# A minibinder against a DUF1905 domain-containing protein

The target, a DUF1905 domain-containing protein from Bacteroidota, ends in a proline, and that last residue lies in the binding site, near helices that present tyrosines and charged side chains. The rest of the site is largely strands and loops.

Target sequence: MTHHFKAKIYKIGINWAVDVPASIVQEMIPEKGYIRIKGQINGFEFIQTLVPVKNAPYRLFVNLIMMKGGKTALGETAAFTIAQNHTIVEQIYPMPAILDQELTKHQLHDQFNLLSASRRKDVFKYLSYLKTEETIKKNIDKLMVQLHNKDKNARIP

Starting binder: MSEKEERELILAEFPNDMLQDAAQKIDPELYDALMEISEKYPDDPEKAYEKMSRAADIAEEKNQ

In silico complex, binder last:
């Protein structure tokens, strides 16, 4: 069930990835070609989904959190352990109470809800990374200006 | 670390998260669109993220 391999981290577009050996992928069951996995990179735990590539090995994306946690970088070979993950794991970012309060204060809930689900999720995610109420409020104020201007592309970051 | 540097560090994860979210949902049309954009802007995470966010908007509108 758990598979081990080493692979070199390469750049693809704005992202980083490794190739997963076909012998390992053959032991897994794809869903429309995609394979949800869990694993470790140099002992650092991660959850990812393997993606098919036409006429090439399956790709495992390696993000900056994985590289930092695995103490590795672009161009380096890292040690991987992976297993197919049959549990659906979804990171949920709730609306922060301060954002809810500011949207109510400015009467901008309707304008915020016109944003796509992806944009609303990203607002919540970004605010969850910020450490202080002052920084959170500053970013919420930036968002309020965009919503007041009815910007359908409003975002933070 | 400045606020600008902190923002840029955090933002760098968002394009990857969008690709992985599309893959985890098993949405090949969205995944392919996002991947194409990420390849067009290999050194500009800000622009890649902006364009990917627009593509995700368009995909959501089509499903409404």
């Amino acid at each position: 069930m758990t598979h081990h391999f080493k692979a070199k981290i390469y750049k693809i577009g704005i992202n980083w990835a490794v190739d997963v050996p076909a012998s390992i992928v053959q032991e897994m069951i794809p869903e429309k070609g995609y394979i949800r996995i869990k694993g470790q990179i140099n002992g650092f735990e991660f959850i990812q989904t393997l993606v098919p590539v036409k006429n090439a090995p399956y790709r495992l994306f390696v993000n900056l959190i994985m590289m930092k946690g695995g103490k590795t970088a672009l161009g380096e070979t890292a040690a991987f352990t992976i297993a197919q993950n049959h549990t659906i794991v979804e990171q949920i970012y709730p609306m922060p109470a301060i954002l809810d309060q500011e949207l109510t204060k400015h009467q901008l809930h309707d304008q915020f809800n016109l944003l796509s689900a992806s944009r609303r999720k990203d607002v919540f995610k970004y605010l969850s990374y910020l450490k202080t109420e002052e920084t959170i409020k500053k970013n919420i104020d930036k968002l309020m200006v965009q919503l007041h201007n009815k910007d359908k592309n409003a975002r933070i970051p | 670390m400045s606020e600008k540097e902190e923002r840029e560090l955090i933002l760098a994860e968002f394009p990857n998260d969008m690709l992985q979210d599309a893959a985890q949902k098993i949405d090949p049309e969205l995944y392919d669109a996002l991947m194409e954009i990420s390849e067009k802007y290999p050194d500009d995470p800000e622009k890649a993220y902006e364009k990917m966010s627009r593509a995700a908007d368009i995909a959501e509108e089509k499903n409404q």

The structures and binding changes described here are a computational model's predictions, not observations.

The binder has 64 residues and three helices. Its first helix runs from the target's Tyr126 and Pro157 across to Tyr34, its second covers target Val51, Phe61 and Ile14, and its third faces the stretch from target Ser116 to Asp122. Every edit is made in the binder, on the incumbent, meaning the best design so far.

## The strand face and the helix ends

The predicted effect on affinity of isoleucine 26 to asparagine with tyrosine 31 to leucine is detrimental. Asn26, in the loop after the first helix, keeps target Lys32 and Tyr34 but gives up Glu31 and Arg36. Leu31, in the second helix, holds target Val51 and picks up Tyr34 but loses Phe61, as does the binder's Met35. Poorer cover of that aromatic ring may be the cost.

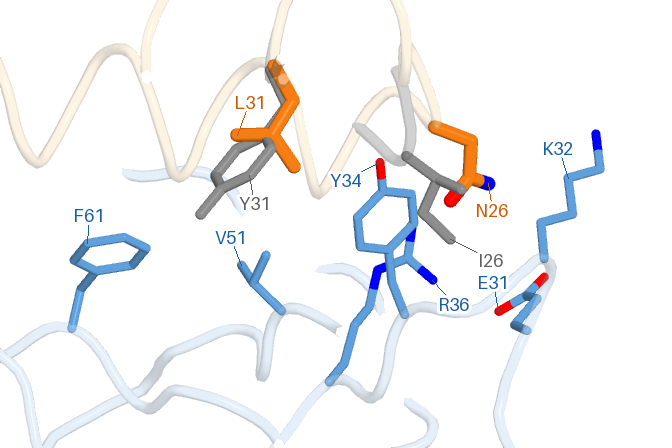
Isoleucine 26 to asparagine and tyrosine 31 to leucine near target Tyr34, Val51 and Phe61, with old side chains gray, new ones orange and the target blue. Dashes in these pictures mark polar contacts in a single prediction; the description keeps to bonds found in a majority of the models.

The variant bearing leucine 11 to alanine and proline 45 to alanine is predicted to bind about as well as the incumbent, which stays. Position 11, in the first helix, comes off target Pro157, while position 45, in the third, only grazes target Ile14 either way. The salt bridge from binder Glu3 to target Lys138 also goes, so these contacts look dispensable.

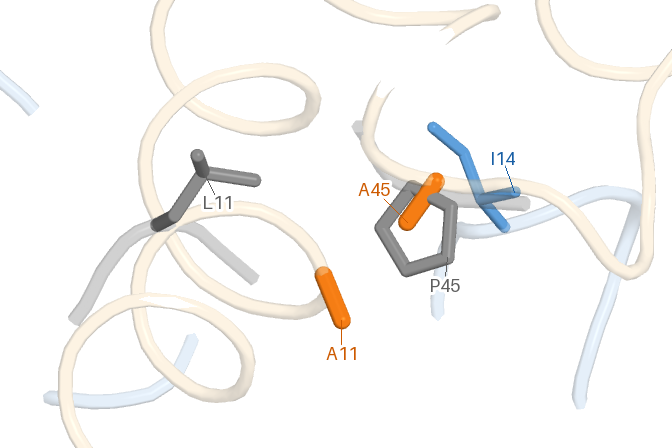
Leucine 11 to alanine and proline 45 to alanine beside target Ile14, with the old binder laid onto the new pose.

With serine 38 to isoleucine and glutamate 60 to lysine, predicted affinity is lost. Ser38, in the second helix, makes a backbone-to-backbone hydrogen bond with target Ile14, which the bulkier, branched isoleucine does not keep. Glu60, in the third helix, rests on target Ser116 and hydrogen-bonds to the backbone of Ala117, whereas lysine only brushes Ala117. Either loss could be responsible.

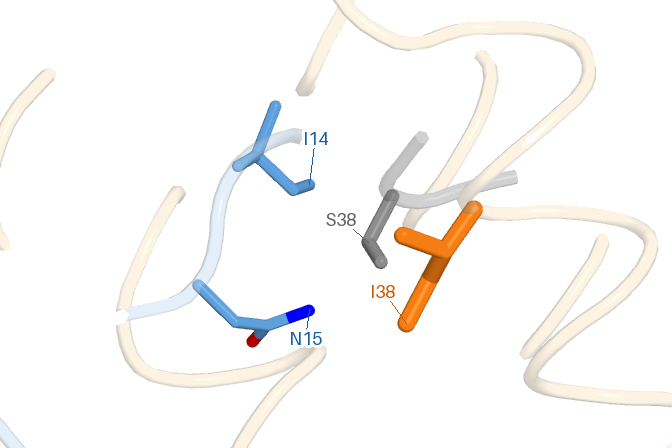
Serine 38 to isoleucine beside target Ile14 and Asn15.

Proline 28 to phenylalanine with serine 38 to asparagine is likely to be highly detrimental to binding. Phe28, early in the second helix, adds target Lys32 to its contact with Tyr34, but binder Ile26 leaves Tyr34. Asn38 trades the backbone pairing for hydrogen bonds to target Asn15 and the backbone of Ile12 and Ile14. The contacts do not explain so large a drop.

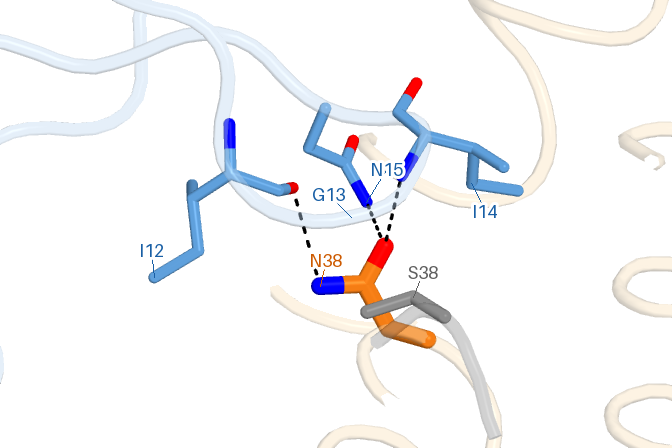
Serine 38 to asparagine against the target segment from Ile12 to Asn15.

For alanine 23 to glycine with isoleucine 26 to valine, the computed effect on affinity is unfavorable. The Ala23 methyl sits on target Tyr34 and Thr49, which glycine hardly reaches, and Val26 withdraws from target Tyr34 and Arg36. Glycine may also destabilize the end of the first helix.

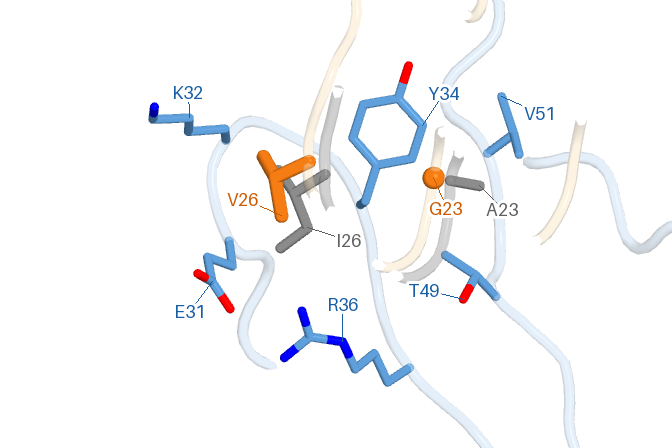
Alanine 23 to glycine and isoleucine 26 to valine near target Tyr34, Arg36 and Thr49.

## The rim and the target's helices

The binder carrying proline 28 to lysine and arginine 54 to histidine is predicted to hold the target better, and becomes the incumbent. Lys28 has less contact with target Tyr34 than the proline had, and position 54, in the third helix, only skims target Arg119 before and after. No new contact accounts for the gain, though removing a positive charge near Arg119 might ease repulsion.

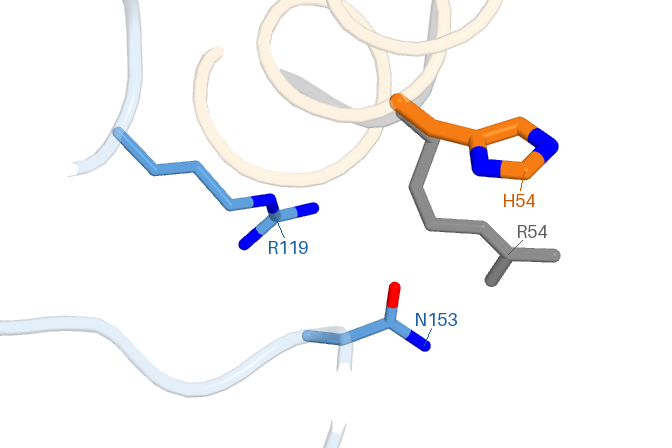
Arginine 54 to histidine near target Arg119 and Asn153.

After aspartate 44 to alanine and glutamate 60 to lysine, much of the predicted affinity is lost, and the model cannot place the binder reliably. In the incumbent, the loop residue Asp44 is marginal to target Ile14, while Glu60 bonds to the target backbone. Both edits remove negative charge opposite a basic site, a plausible cause, but there are no trustworthy new contacts to examine.

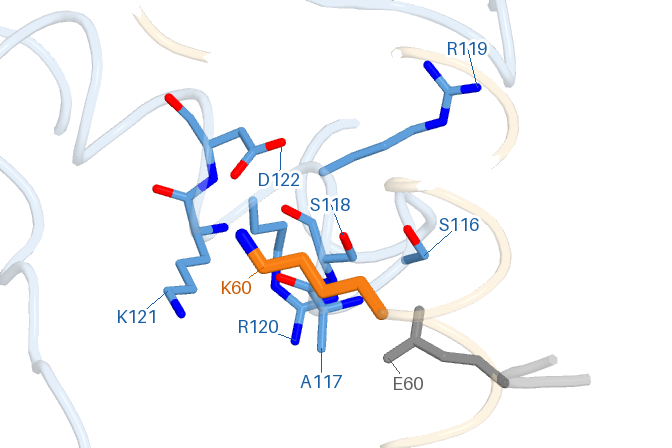
Glutamate 60 to lysine beside target Ser116 to Asp122, with the variant laid onto the earlier design's pose.

Isoleucine 10 to alanine with phenylalanine 14 to lysine is likely to weaken binding. In the first helix, Ile10 lies on target Tyr126 and Tyr129, and Phe14 nestles among those rings, Asp122, Lys125 and Pro157. Ala10 keeps Tyr126 and reaches Pro157 but loses Tyr129. Lys14 gains a salt bridge to target Asp122 and a hydrogen bond to the Ile156 backbone, which apparently do not repay the lost hydrophobic packing.

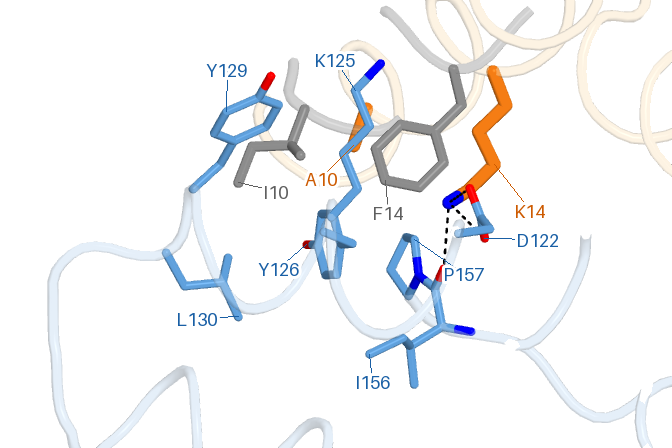
Phenylalanine 14 to lysine and isoleucine 10 to alanine among target Asp122, Tyr126, Tyr129 and Pro157.

The modelled effect of glutamine 20 to methionine with glutamate 60 to arginine is a large fall in affinity. Met20, in the first helix, keeps target Gln48 and reaches Phe61, but cannot make glutamine's hydrogen bond to the Thr49 backbone. Arg60 loses the bond to target Ala117 and merely grazes Ser118, again putting positive charge near the target's Arg119.

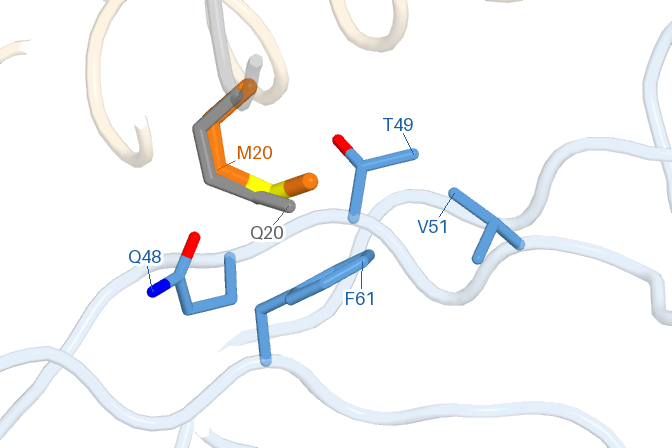
Glutamine 20 to methionine near target Gln48, Thr49 and Phe61.

The variant with isoleucine 26 to glycine and tyrosine 31 to phenylalanine is expected to bind more tightly, and takes over as incumbent with Lys28 and His54 retained. Gly26 gives up nearly all of the loop residue's packing, while Phe31 stays on target Val51 and Phe61. Shedding the hydroxyl may suit that nonpolar patch, or glycine may relax the turn. Since asparagine and valine at 26 came with other partners, neither edit can be credited alone.

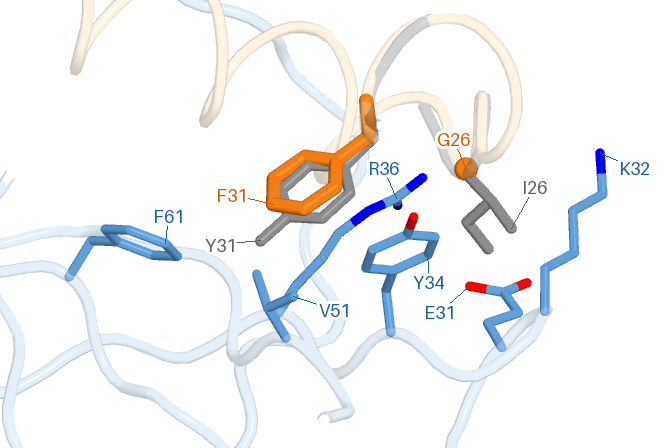
Isoleucine 26 to glycine and tyrosine 31 to phenylalanine near target Lys32, Tyr34, Val51 and Phe61.

## The third helix and the surrounding contacts

With glutamate 6 to lysine and aspartate 57 to glutamate, computed affinity falls. Position 6, in the first helix, loses its faint contact around target Tyr129 and Lys131. Asp57, in the third helix, hydrogen-bonds to target Ser116 and forms a salt bridge with Arg119, and the longer glutamate keeps Ser116 but lets go of Arg119.

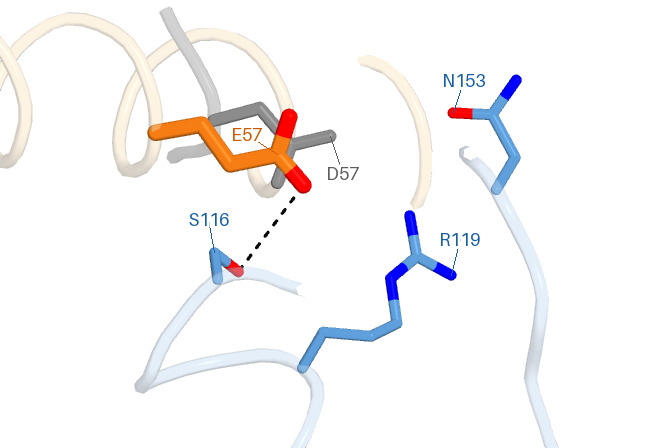
Aspartate 57 to glutamate beside target Ser116 and Arg119.

Proline 42 to alanine with aspartate 57 to glutamate is likely to be detrimental to binding. Ala42 preserves the loop's backbone hydrogen bond to target Lys11 and its contact with Gly13. This time Glu57 keeps the salt bridge to target Arg119, though not the packing against it. In both Glu57 variants, binder Phe14 also slips off target Tyr129 and Pro157, hinting that the extra length disturbs the fit.

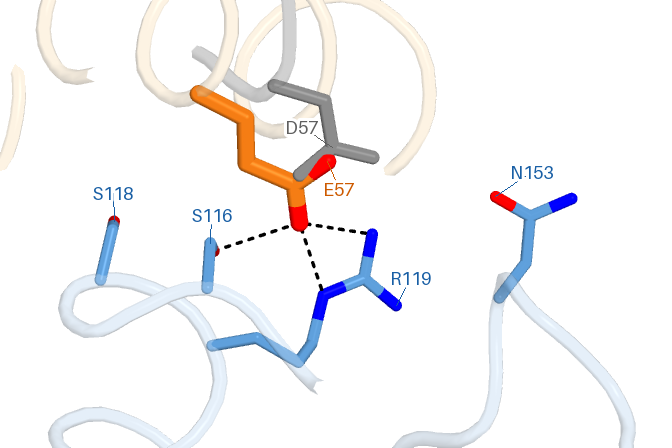
Aspartate 57 to glutamate among target Ser116, Ser118 and Arg119.

From leucine 11 to tyrosine with glutamate 13 to phenylalanine, no clear effect on affinity is expected, and the incumbent stands. Tyr11 leaves target Pro157 and finds no stable partner. Phe13, also in the first helix, exchanges hydrogen bonds to the backbone of target Leu64 and Ile65 for packing that extends to Tyr129, perhaps an even trade.

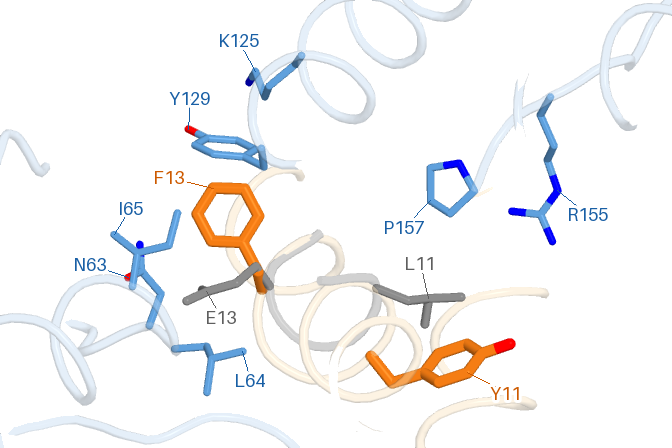
Leucine 11 to tyrosine and glutamate 13 to phenylalanine near target Leu64, Ile65, Tyr129 and Pro157.

The binder bearing methionine 35 to alanine and glutamate 60 to aspartate is predicted to bind less well. Ala35, in the second helix, is too short to reach target Ile12 and Phe61. Asp60 keeps the charge and the bond to target Ala117, and adds hydrogen bonds to Ser118. That makes the missing methionine the likelier cause, though it is not tested alone.

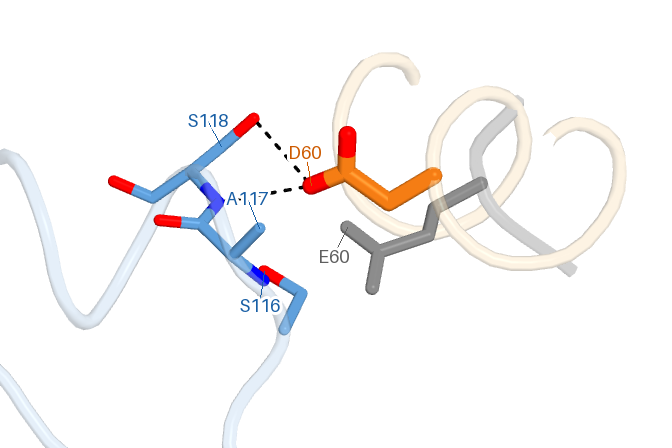
Glutamate 60 to aspartate beside target Ser116, Ala117 and Ser118.

As a result of proline 42 to tryptophan and tyrosine 49 to glutamine, predicted affinity drops steeply. Trp42 keeps the loop's contacts with target Lys11 and Gly13. Tyr49, in the third helix, hydrogen-bonds to target Asp122 and lies against Arg155 and Pro157, whereas glutamine scarcely reaches Arg155. The lost ring is the more obvious suspect, although replacing the proline could also affect the loop.

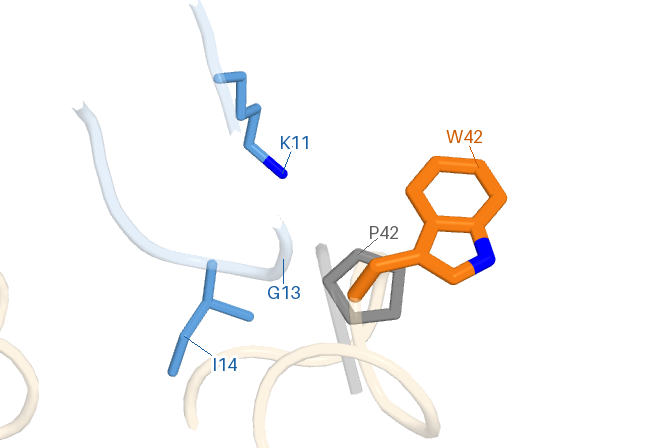
Proline 42 to tryptophan near target Lys11, Gly13 and Ile14.

Phenylalanine 31 to tyrosine with histidine 54 to arginine is likely to weaken binding. Both restore starting residues, and their own contacts hardly change: Tyr31 covers target Val51 and Phe61, and Arg54 stays at the fringe of Arg119. At least one of Phe31 and His54 therefore seems to help, but this variant cannot say which.

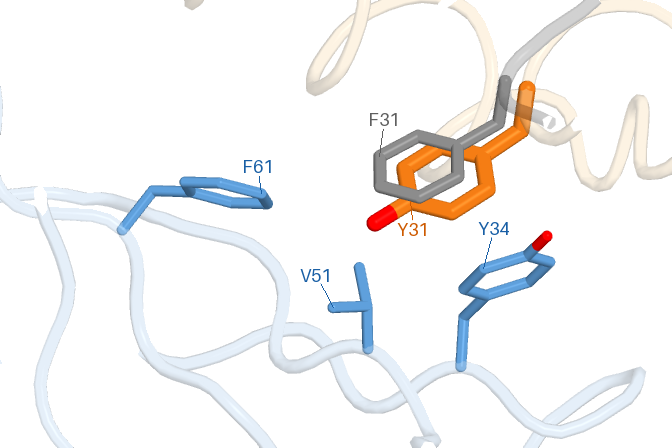
Phenylalanine 31 to tyrosine near target Tyr34, Val51 and Phe61.

## What the target wants

The best design carries Gly26, Lys28, Phe31 and His54. It is predicted to bind better than the starting binder, with a confidently modelled interface.

Final binder: MSEKEERELILAEFPNDMLQDAAQKGDKELFDALMEISEKYPDDPEKAYEKMSHAADIAEEKNQ

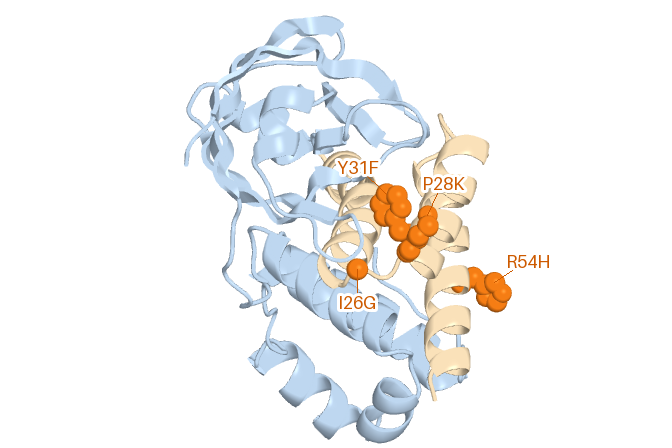
The whole final complex, with the target pale blue, the binder pale orange and side chains that differ from the start as orange spheres.

Because the edits come in pairs, preferences at single positions are inferences. The predictions favor hydrophobic cover in two places: binder Ile10 and Phe14 against target Tyr126, Tyr129 and Pro157, and binder Phe31 and Met35 over target Val51, Phe61 and Ile12. Binder Tyr49 adds a ring beside Pro157 and a hydroxyl for target Asp122.

Around these, they favor small residues at binder positions 23 and 38, alanine and serine respectively, and Gln20 to bond with the target backbone. The basic stretch around target Arg119 appears to want acidic partners, a short aspartate at 57 and glutamate at 60, with histidine rather than arginine at 54. Binder positions 11 and 13 look tolerant, and 26 needs no side chain when paired with Phe31.

The predictions argue against positive charge at 60, bulk at 38, a longer acid at 57, and trading the hydrophobic anchors for smaller or polar residues, even when a new salt bridge comes with the trade.